A tyrosine stands on a helical face of UDP-N-acetylmuramoyl-tripeptide-D-alanyl-D-alanine ligase from the Chlorella clade, with acidic residues on one side and alanine, leucine and threonine on the other. An 87-residue minibinder is modelled against this surface. Every structure and outcome here is computed, and none has been tested by experiment.

Target sequence, possibly a single domain of the enzyme: MVGLIRQARSAATAELDPEYRMALARTRQATAIHRAIGFLITGSRARAHVEVRRALHQNSTCRAPLLSTQHSKADLAELYRLHLQESEVPADFGKLLQLRALLDLDFEAAEQIEQEVAQQAAFNI

Starting binder: LEEALAELRSSKGSLGSYADLVEYVVRRIERAGPVEAVAIVTRAIVDIRADFADADGADAEESARDVAAIVDFLSDFLAEQLRERAQ

The two are predicted to dock like this:
């Protein structure tokens, strides 16, 4: 009995493994983006935005090449636009850089989307 | 194994989202003792199912099927590893 308890405690240390935590964070990011695209396609913009924010809250800076092989670049780019349009407060620049990396957006694509969103907001004043 | 991992990475939908975690778990339990291997798989299943607990909307049934498939894969891989070591 004591040996089983000590084995269980030893097994629990796997939860603290940095590589495991990183793999879990990547998985949660990818799952959230997949759900966000599904919600966006079905017109549920508020739910899509919640999932984008969930992906950003994961503590991972790893590249996400699986996202670009699972989803079109256009769908990933539309999540960036959604985030800019639906955010009620100015986005933290560090978070925007993380989102660009997650969505595989190069500098020009991200800047173009930001300009388009800003121009649309100016028209609505 | 490598073929299964490659197939998982190319999968569409939420199934492919698990590729990094599944690869980590598989590689880790190949090096782990039996008790540690069970603990790692158990933790992964708990974490994967925790994400599903909040799912709703149009893709909830797909997500449930994908979670079940990943859980079954990890459980079967663990059982095979433990069987091979017993021989």
């Amino acid at each position: 009995m004591v040996g089983l308890i000590r084995q269980a405690r030893s097994a629990a240390t796997a939860e603290l493994d940095p590589e495991y935590r990183m793999a879990l964070a990547r998985t949660r990011q990818a799952t959230a983006i997949h759900r966000a695209i599904g919600f966006l396609i079905t017109g549920s913009r508020a739910r899509a935005h919640v999932e984008v924010r969930r992906a950003l809250h994961q503590n991972s800076t790893c590249r996400a090449p699986l996202l670009s092989t699972q989803h079109s670049k256009a769908d990933l780019a539309e999540l960036y636009r959604l985030h800019l349009q639906e955010s009620e407060v100015p986005a933290d620049f560090g978070k925007l850089l993380q989102l660009r990396a997650l969505l595989d957006l190069d500098f020009e694509a991200a800047e173009q989307i930001e300009q388009e969103v800003a121009q649309q907001a100016a028209f609505n004043i | 194994l490598e073929e299964a991992l490659a197939e998982l990475r190319s999968s569409k939908g939420s199934l492919g989202s698990y590729a990094d975690l599944v690869e980590y778990v598989v590689r880790r339990i190949e090096r782990a003792g039996p008790v540690e291997a069970v603990a790692i798989v158990t933790r992964a299943i708990v974490d994967i199912r925790a994400d599903f607990a909040d799912a709703d909307g149009a893709d909830a049934e797909e997500s449930a099927r994908d979670v079940a498939a990943i859980v079954d894969f990890l459980s079967d891989f663990l059982a095979e590893q433990l069987r091979e070591r017993a021989q």

The tyrosine is the target's Y20. At the start, the binder's second helix lays L21 and Y24 against it, while its third helix offers a hydrogen bond from D47 and packing from R43. Binder R43 and D51 form salt bridges with target E15 and R28, respectively. Each round mutates the running best, which is initially the starting binder.

Round 1 makes L21F and Y24L, and predicted binding is essentially unchanged. In the binder's second helix, F21 covers target Y20, A23 and L24 as leucine did. The smaller side chain at 24 still meets target E19 and Y20, but gives up A23 and the hydrogen bond to D17. The pose shifts, and binder R28 pairs with target E19, so gains may offset losses. The starting binder stays.

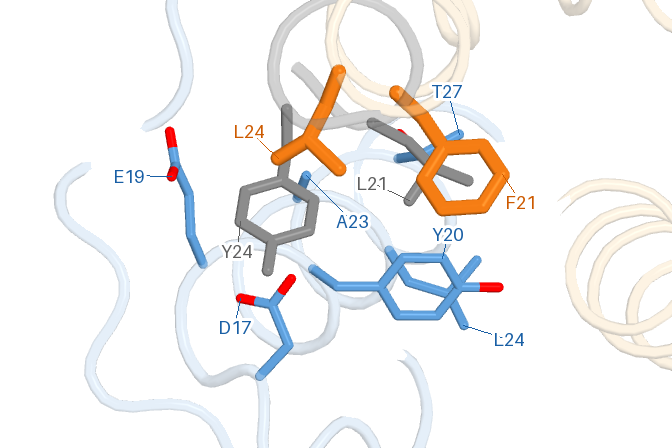
L21F and Y24L beside target D17, E19, Y20, A23 and L24, with old side chains gray, new ones orange and target residues blue. These views use one predicted model apiece and draw its polar contacts as dashes; some don't hold up in repeat predictions, and the text doesn't count them.

Round 2 brings D20P and Y24F, and computed binding goes up sharply. Proline packs against target R26, as aspartate did, and may stiffen the early part of the second helix. Phenylalanine loses the hydrogen bond to target D17 but keeps a ring against E19, Y20 and A23, suggesting that the hydroxyl is dispensable. Binder R28 again pairs with target E19. The credit cannot be divided between the mutations, and both enter the running best.

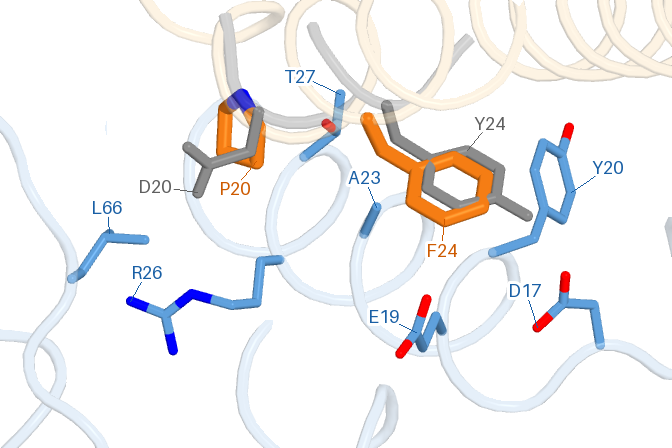
D20P and Y24F with target D17, E19, Y20, A23 and R26.

In round 3, S17E with D47T is predicted to be strongly deleterious. Binder S17 had fitted against target A30 and T31, while D47 hydrogen-bonded to Y20 and touched L24. The mutant cannot be placed reliably. Glutamate may be too large for the first spot, or threonine too short for the second. Neither is kept.

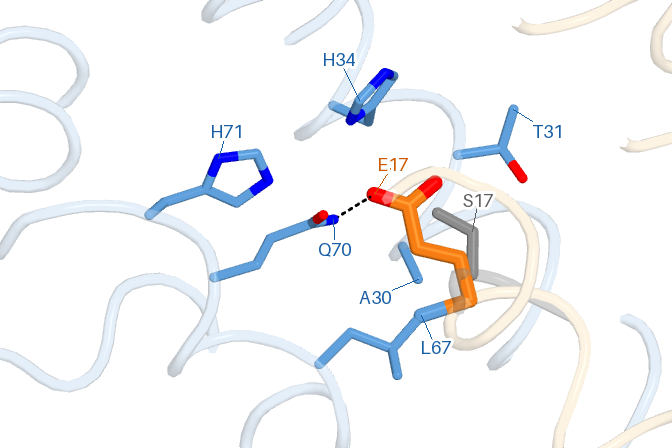
S17E near target A30, T31 and H34.

Round 4 introduces G13V and S14N, giving a poorer predicted binder. Binder G13, in the loop before the second helix, only grazed target H34 and Q70, while S14 rested on H34. Neither replacement holds a lasting contact, and binder E36 comes near the like-charged target D17. This turn may need small residues, so the originals stay.

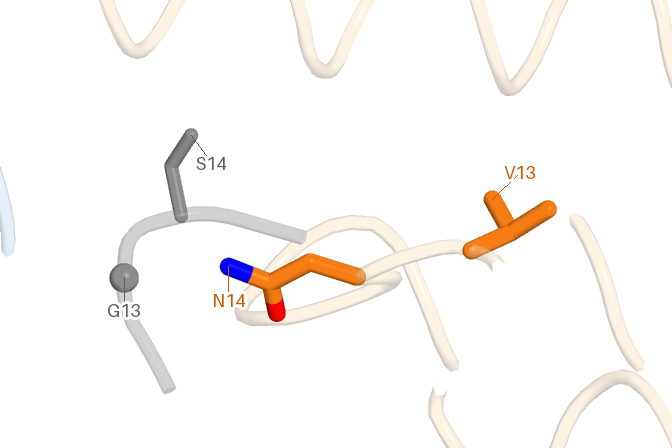
G13V and S14N, with the old binder laid onto the new pose and no target residue close enough to draw.

Round 5 pairs S17G with L21I and is predicted to be neutral. Glycine retains only a faint touch on target A30 and T31. Isoleucine loses target A23 but keeps Y20, L24 and the backbone hydrogen bond to T27, while binder P20 picks up A23. A smaller residue at 17 and a similar hydrophobe at 21 seem tolerable, but the running best stands.

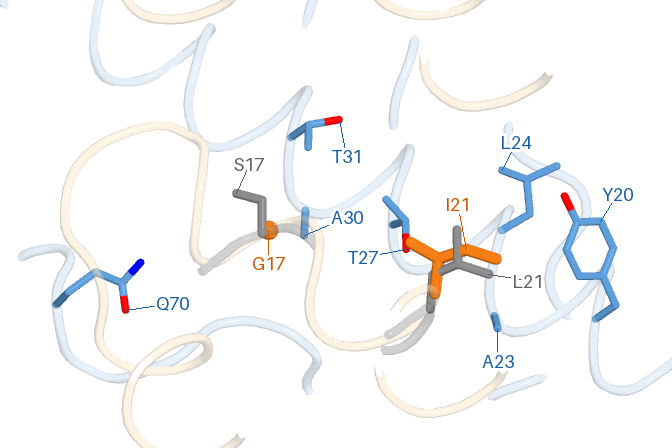
S17G and L21I with target Y20, A23, L24, T27, A30 and T31.

With L21F and D47N in round 6, predicted binding is reduced. Phenylalanine covers the same target residues as leucine but lacks the backbone hydrogen bond to T27. Asparagine preserves the bond to target Y20, though without a charge. The pose moves and binder P20 leaves target R26. Either the added bulk or the lost charge could be responsible, and both mutations are dropped.

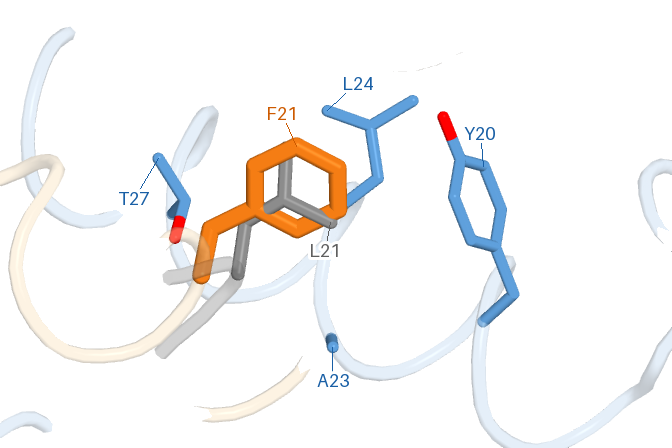
L21F against target Y20, A23, L24 and T27.

Round 7 tries F24I and D51Q, which underperform in silico. Isoleucine reaches target Y20 and A23 but no longer E19, perhaps because it spans less surface than a ring. In the third helix, Q51 trades the salt bridge with target R28 for a hydrogen bond to T31. The pose shifts, and the pair is set aside.

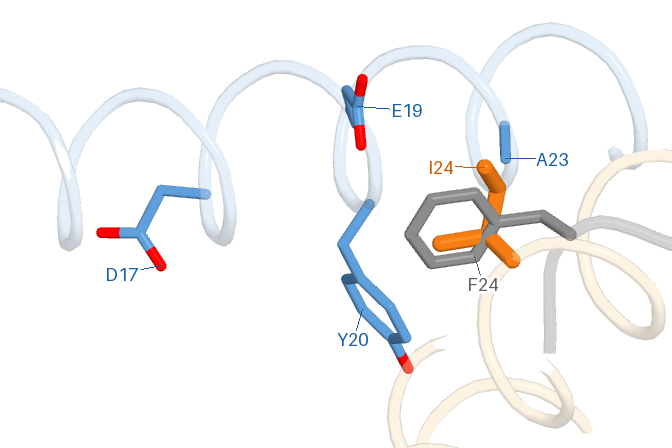
F24I beside target D17, E19, Y20 and A23.

Round 8 makes D51V and D56P, and predicted binding is improved. Valine gives up the salt bridge but packs against target T27, R28 and T31, where threonine methyl groups and the arginine's hydrocarbon stem plausibly suit a compact hydrophobe. Binder D54 takes over the pairing with target R28. Loop position 56 had no stable contact, and proline only brushes target R35 and F39, though it may steady the loop as binder A55 settles on R35. Both mutations join the running best, their separate effects unknown.

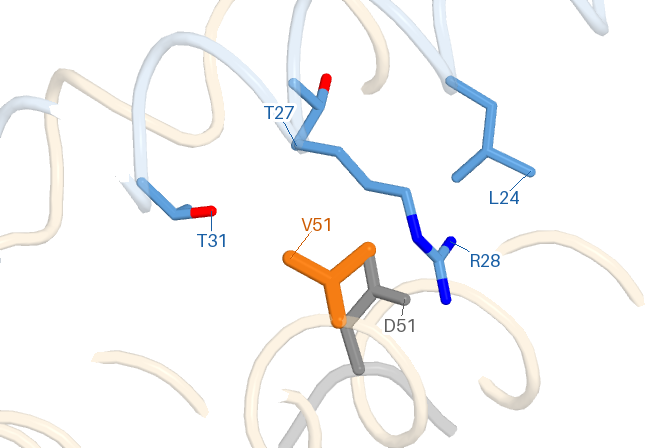
D51V with target L24, T27, R28 and T31.

In round 9, G16E and L21N send computed binding far down. Binder G16 lay just within reach of target Q70, while L21 covered Y20, A23 and L24. No dependable pose emerges. Putting a polar amide on that hydrophobic patch is a likely cost, although glutamate may contribute. The running best is retained.

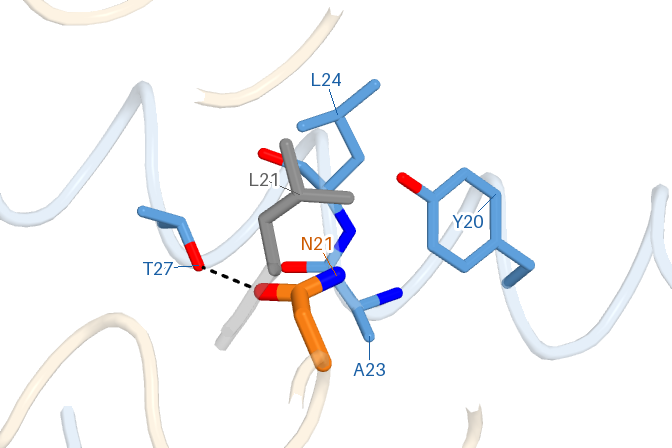
L21N near target Y20, A23, L24 and T27.

Round 10 combines S17I and A50W into a much poorer predicted binder. Isoleucine touches target A30 and H34 instead of A30 and T31. Tryptophan finds no stable partner where alanine had skimmed target R28. The second helix also loses contacts with target R26, T27 and T31, as if extra bulk were lifting it away. Neither mutation is adopted.

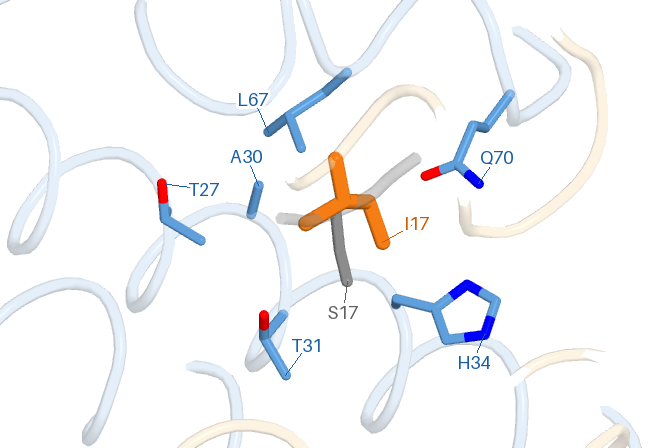
S17I among target T27, A30, T31 and H34.

Round 11, R9K with A55K, is predicted to be deleterious. Binder R9, in the first helix, had hydrogen-bonded to target S68 through a backbone atom, whereas lysine makes only glancing contact there. K55 still lies on target R35, but brings a positive charge to an already positive residue. Binder V51 loses target T27, and the pair is discarded.

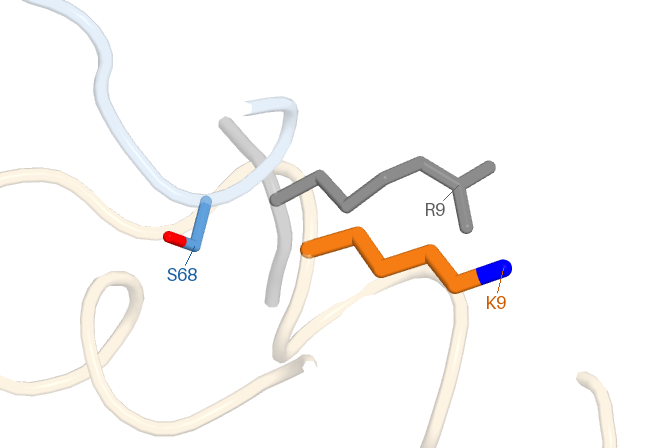
R9K beside target S68.

Round 12 introduces Y18N and A44Y, and predicted binding is greatly reduced. Binder Y18 had covered target T27 and T31, and A44 sat at the edge of Y20. With no trustworthy pose, the cause is uncertain: asparagine may cover too little, or the new tyrosine may crowd the target's own. Nothing is carried forward.

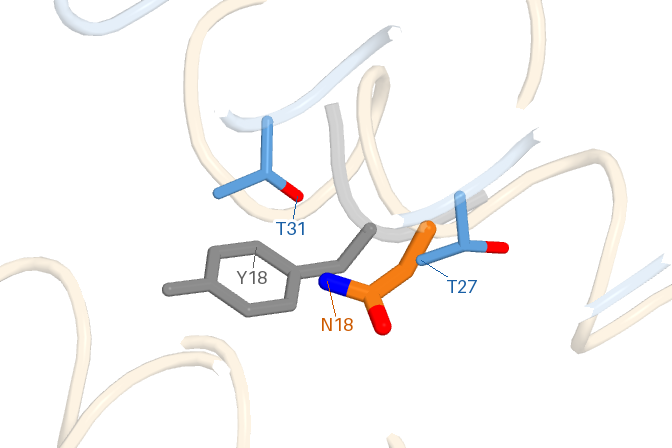
Y18N near target T27 and T31.

For A55L and G57I in round 13, computed binding goes down. Leucine rests on target R35 as alanine did, while isoleucine loses glycine's light touch on R35 and F39. Binder A58 comes off target G38 and F39, and V51 off T27. Larger residues may distort this loop, which remains as it was.

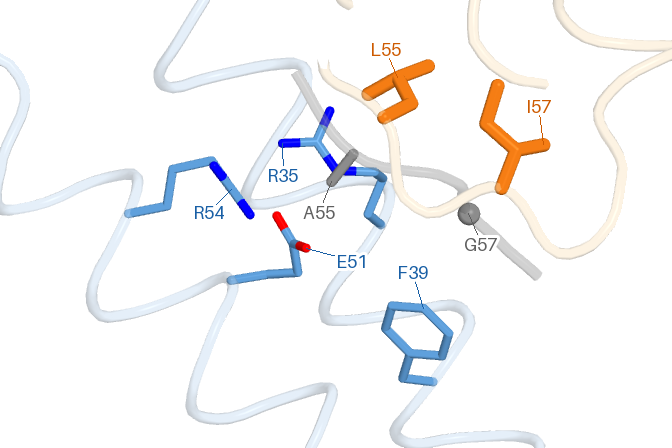
A55L and G57I with target R35, F39, E51 and R54.

Round 14 makes Y18F and A55R, which underperform badly in silico. Phenylalanine keeps target T27 but loses T31. Arginine gains a salt bridge with target E51 and a backbone hydrogen bond with R35, yet sits close to the positive charges of R35 and R54. Binder V51 and D54 both lose target R28. The new bonds apparently cannot offset the disruption, and the running best holds.

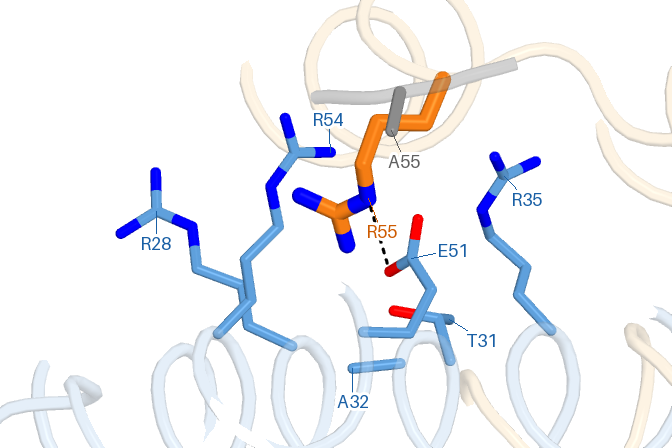
A55R among target R28, R35, E51 and R54.

In round 15, S10T and Y18Q are predicted to be highly deleterious. Threonine loses the marginal contact that binder S10 had with target T69. Glutamine hydrogen-bonds to target T31 but does not replace the ring's packing on T27 and T31, and contacts with H34 and G38 also lapse. Tyrosine may supply both the breadth and the reach needed here. The mutations are not retained.

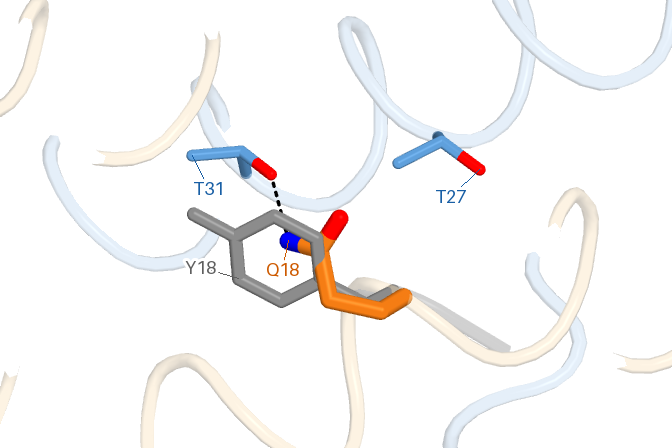
Y18Q beside target T27 and T31.

Round 16 pairs R28N with A44F, and predicted binding falls steeply. Binder R28 had formed salt bridges with target D17 and E19, which a short, neutral asparagine cannot do. Phenylalanine again puts a ring at 44, next to target Y20. The pose is too uncertain to separate these explanations, and the running best stays.

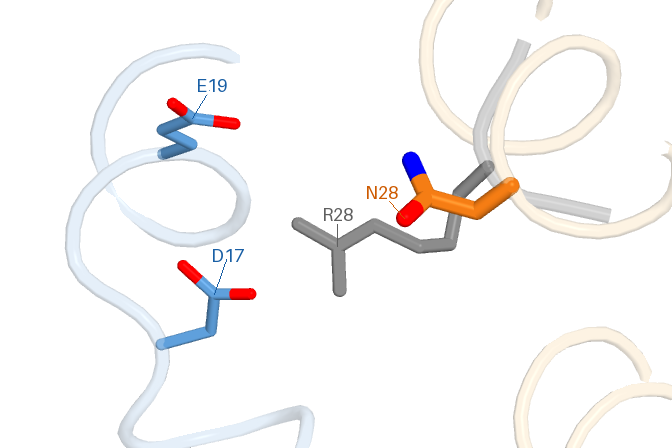
R28N near target D17 and E19.

With S11Q and K12I in round 17, computed binding is about the same. These binder loop residues only skirted target Q70, and their replacements have no persistent contact. Some contacts with target H34 and L24 fade while binder P20 gains A23. The side chains at 11 and 12 seem to matter little, and the originals are kept.

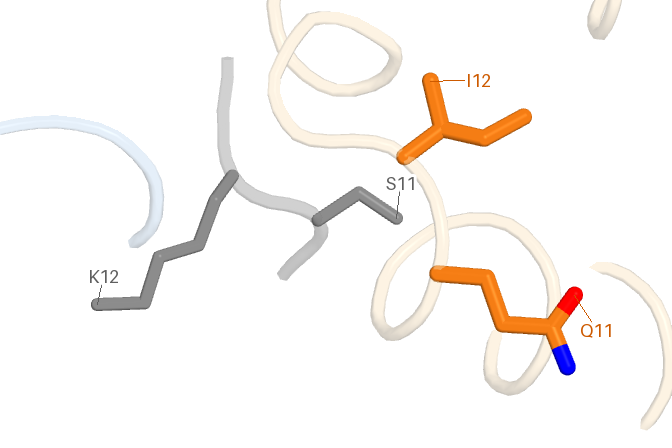
S11Q and K12I, with the old binder laid onto the new pose and no target residue near enough to show.

Round 18 makes L21F and A58R, yielding a far poorer predicted binder. F21 keeps the hydrophobic contacts but again lacks the backbone hydrogen bond to target T27. Arginine loses alanine's fit against target G38 and F39, and other contacts with R26 and H34 disappear. Since L21F also appeared in a neutral pair, suspicion leans toward A58R, though nothing isolates it. Neither is kept.

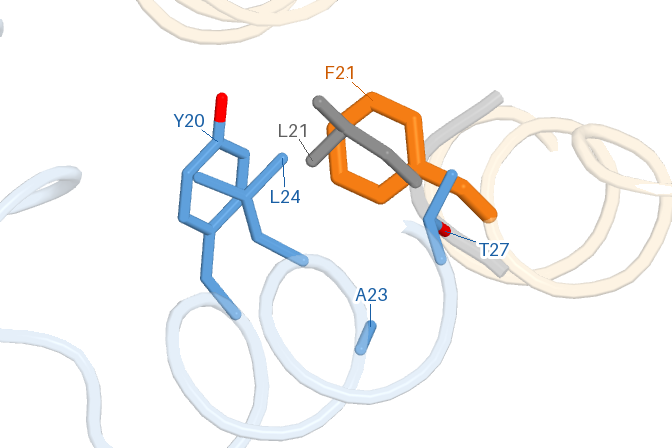
L21F with target Y20, A23, L24 and T27.

The overall best is the round 8 design, carrying D20P, Y24F, D51V and D56P. Its interface is modelled with confidence, and its predicted binding is greatly improved over the start.

Final binder: LEEALAELRSSKGSLGSYAPLVEFVVRRIERAGPVEAVAIVTRAIVDIRAVFADAPGADAEESARDVAAIVDFLSDFLAEQLRERAQ

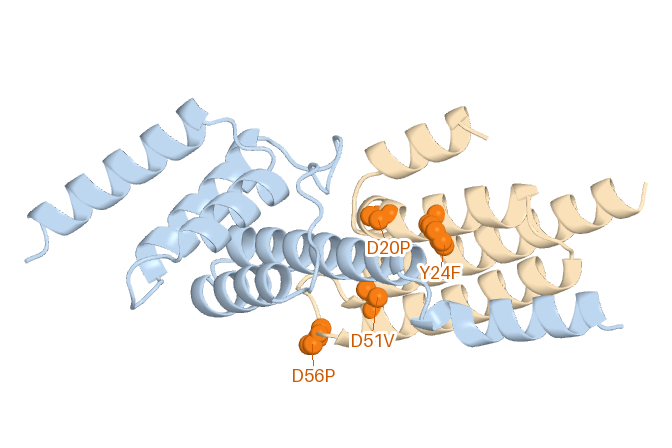
The whole final complex, with the target pale blue, the binder pale orange and side chains that differ from the start as orange spheres.

Because the mutations came in pairs, the preferences at single positions are inferences. The predictions favor a hydrophobic center over target Y20, A23 and L24, with leucine or isoleucine at binder position 21 and phenylalanine at 24, accompanied by proline at 20 against target R26. Over target T27 and T31, they favor tyrosine at 18 and a compact nonpolar valine at 51. Polar partners surround this center: binder R28 for target D17 and E19, binder R43 for target E15, binder D47 for target Y20, and binder D54 for target R28.

Where the chains approach closely, the predictions favor small residues: serine or glycine at binder position 17, the existing glycine and serine at 13 and 14, and alanine at 44, 55 and 58, with proline at 56 in the loop. They disfavor bulk at those tight spots, positive charge beside target R35, and polar amides in place of the binder's packing residues at 18 and 21.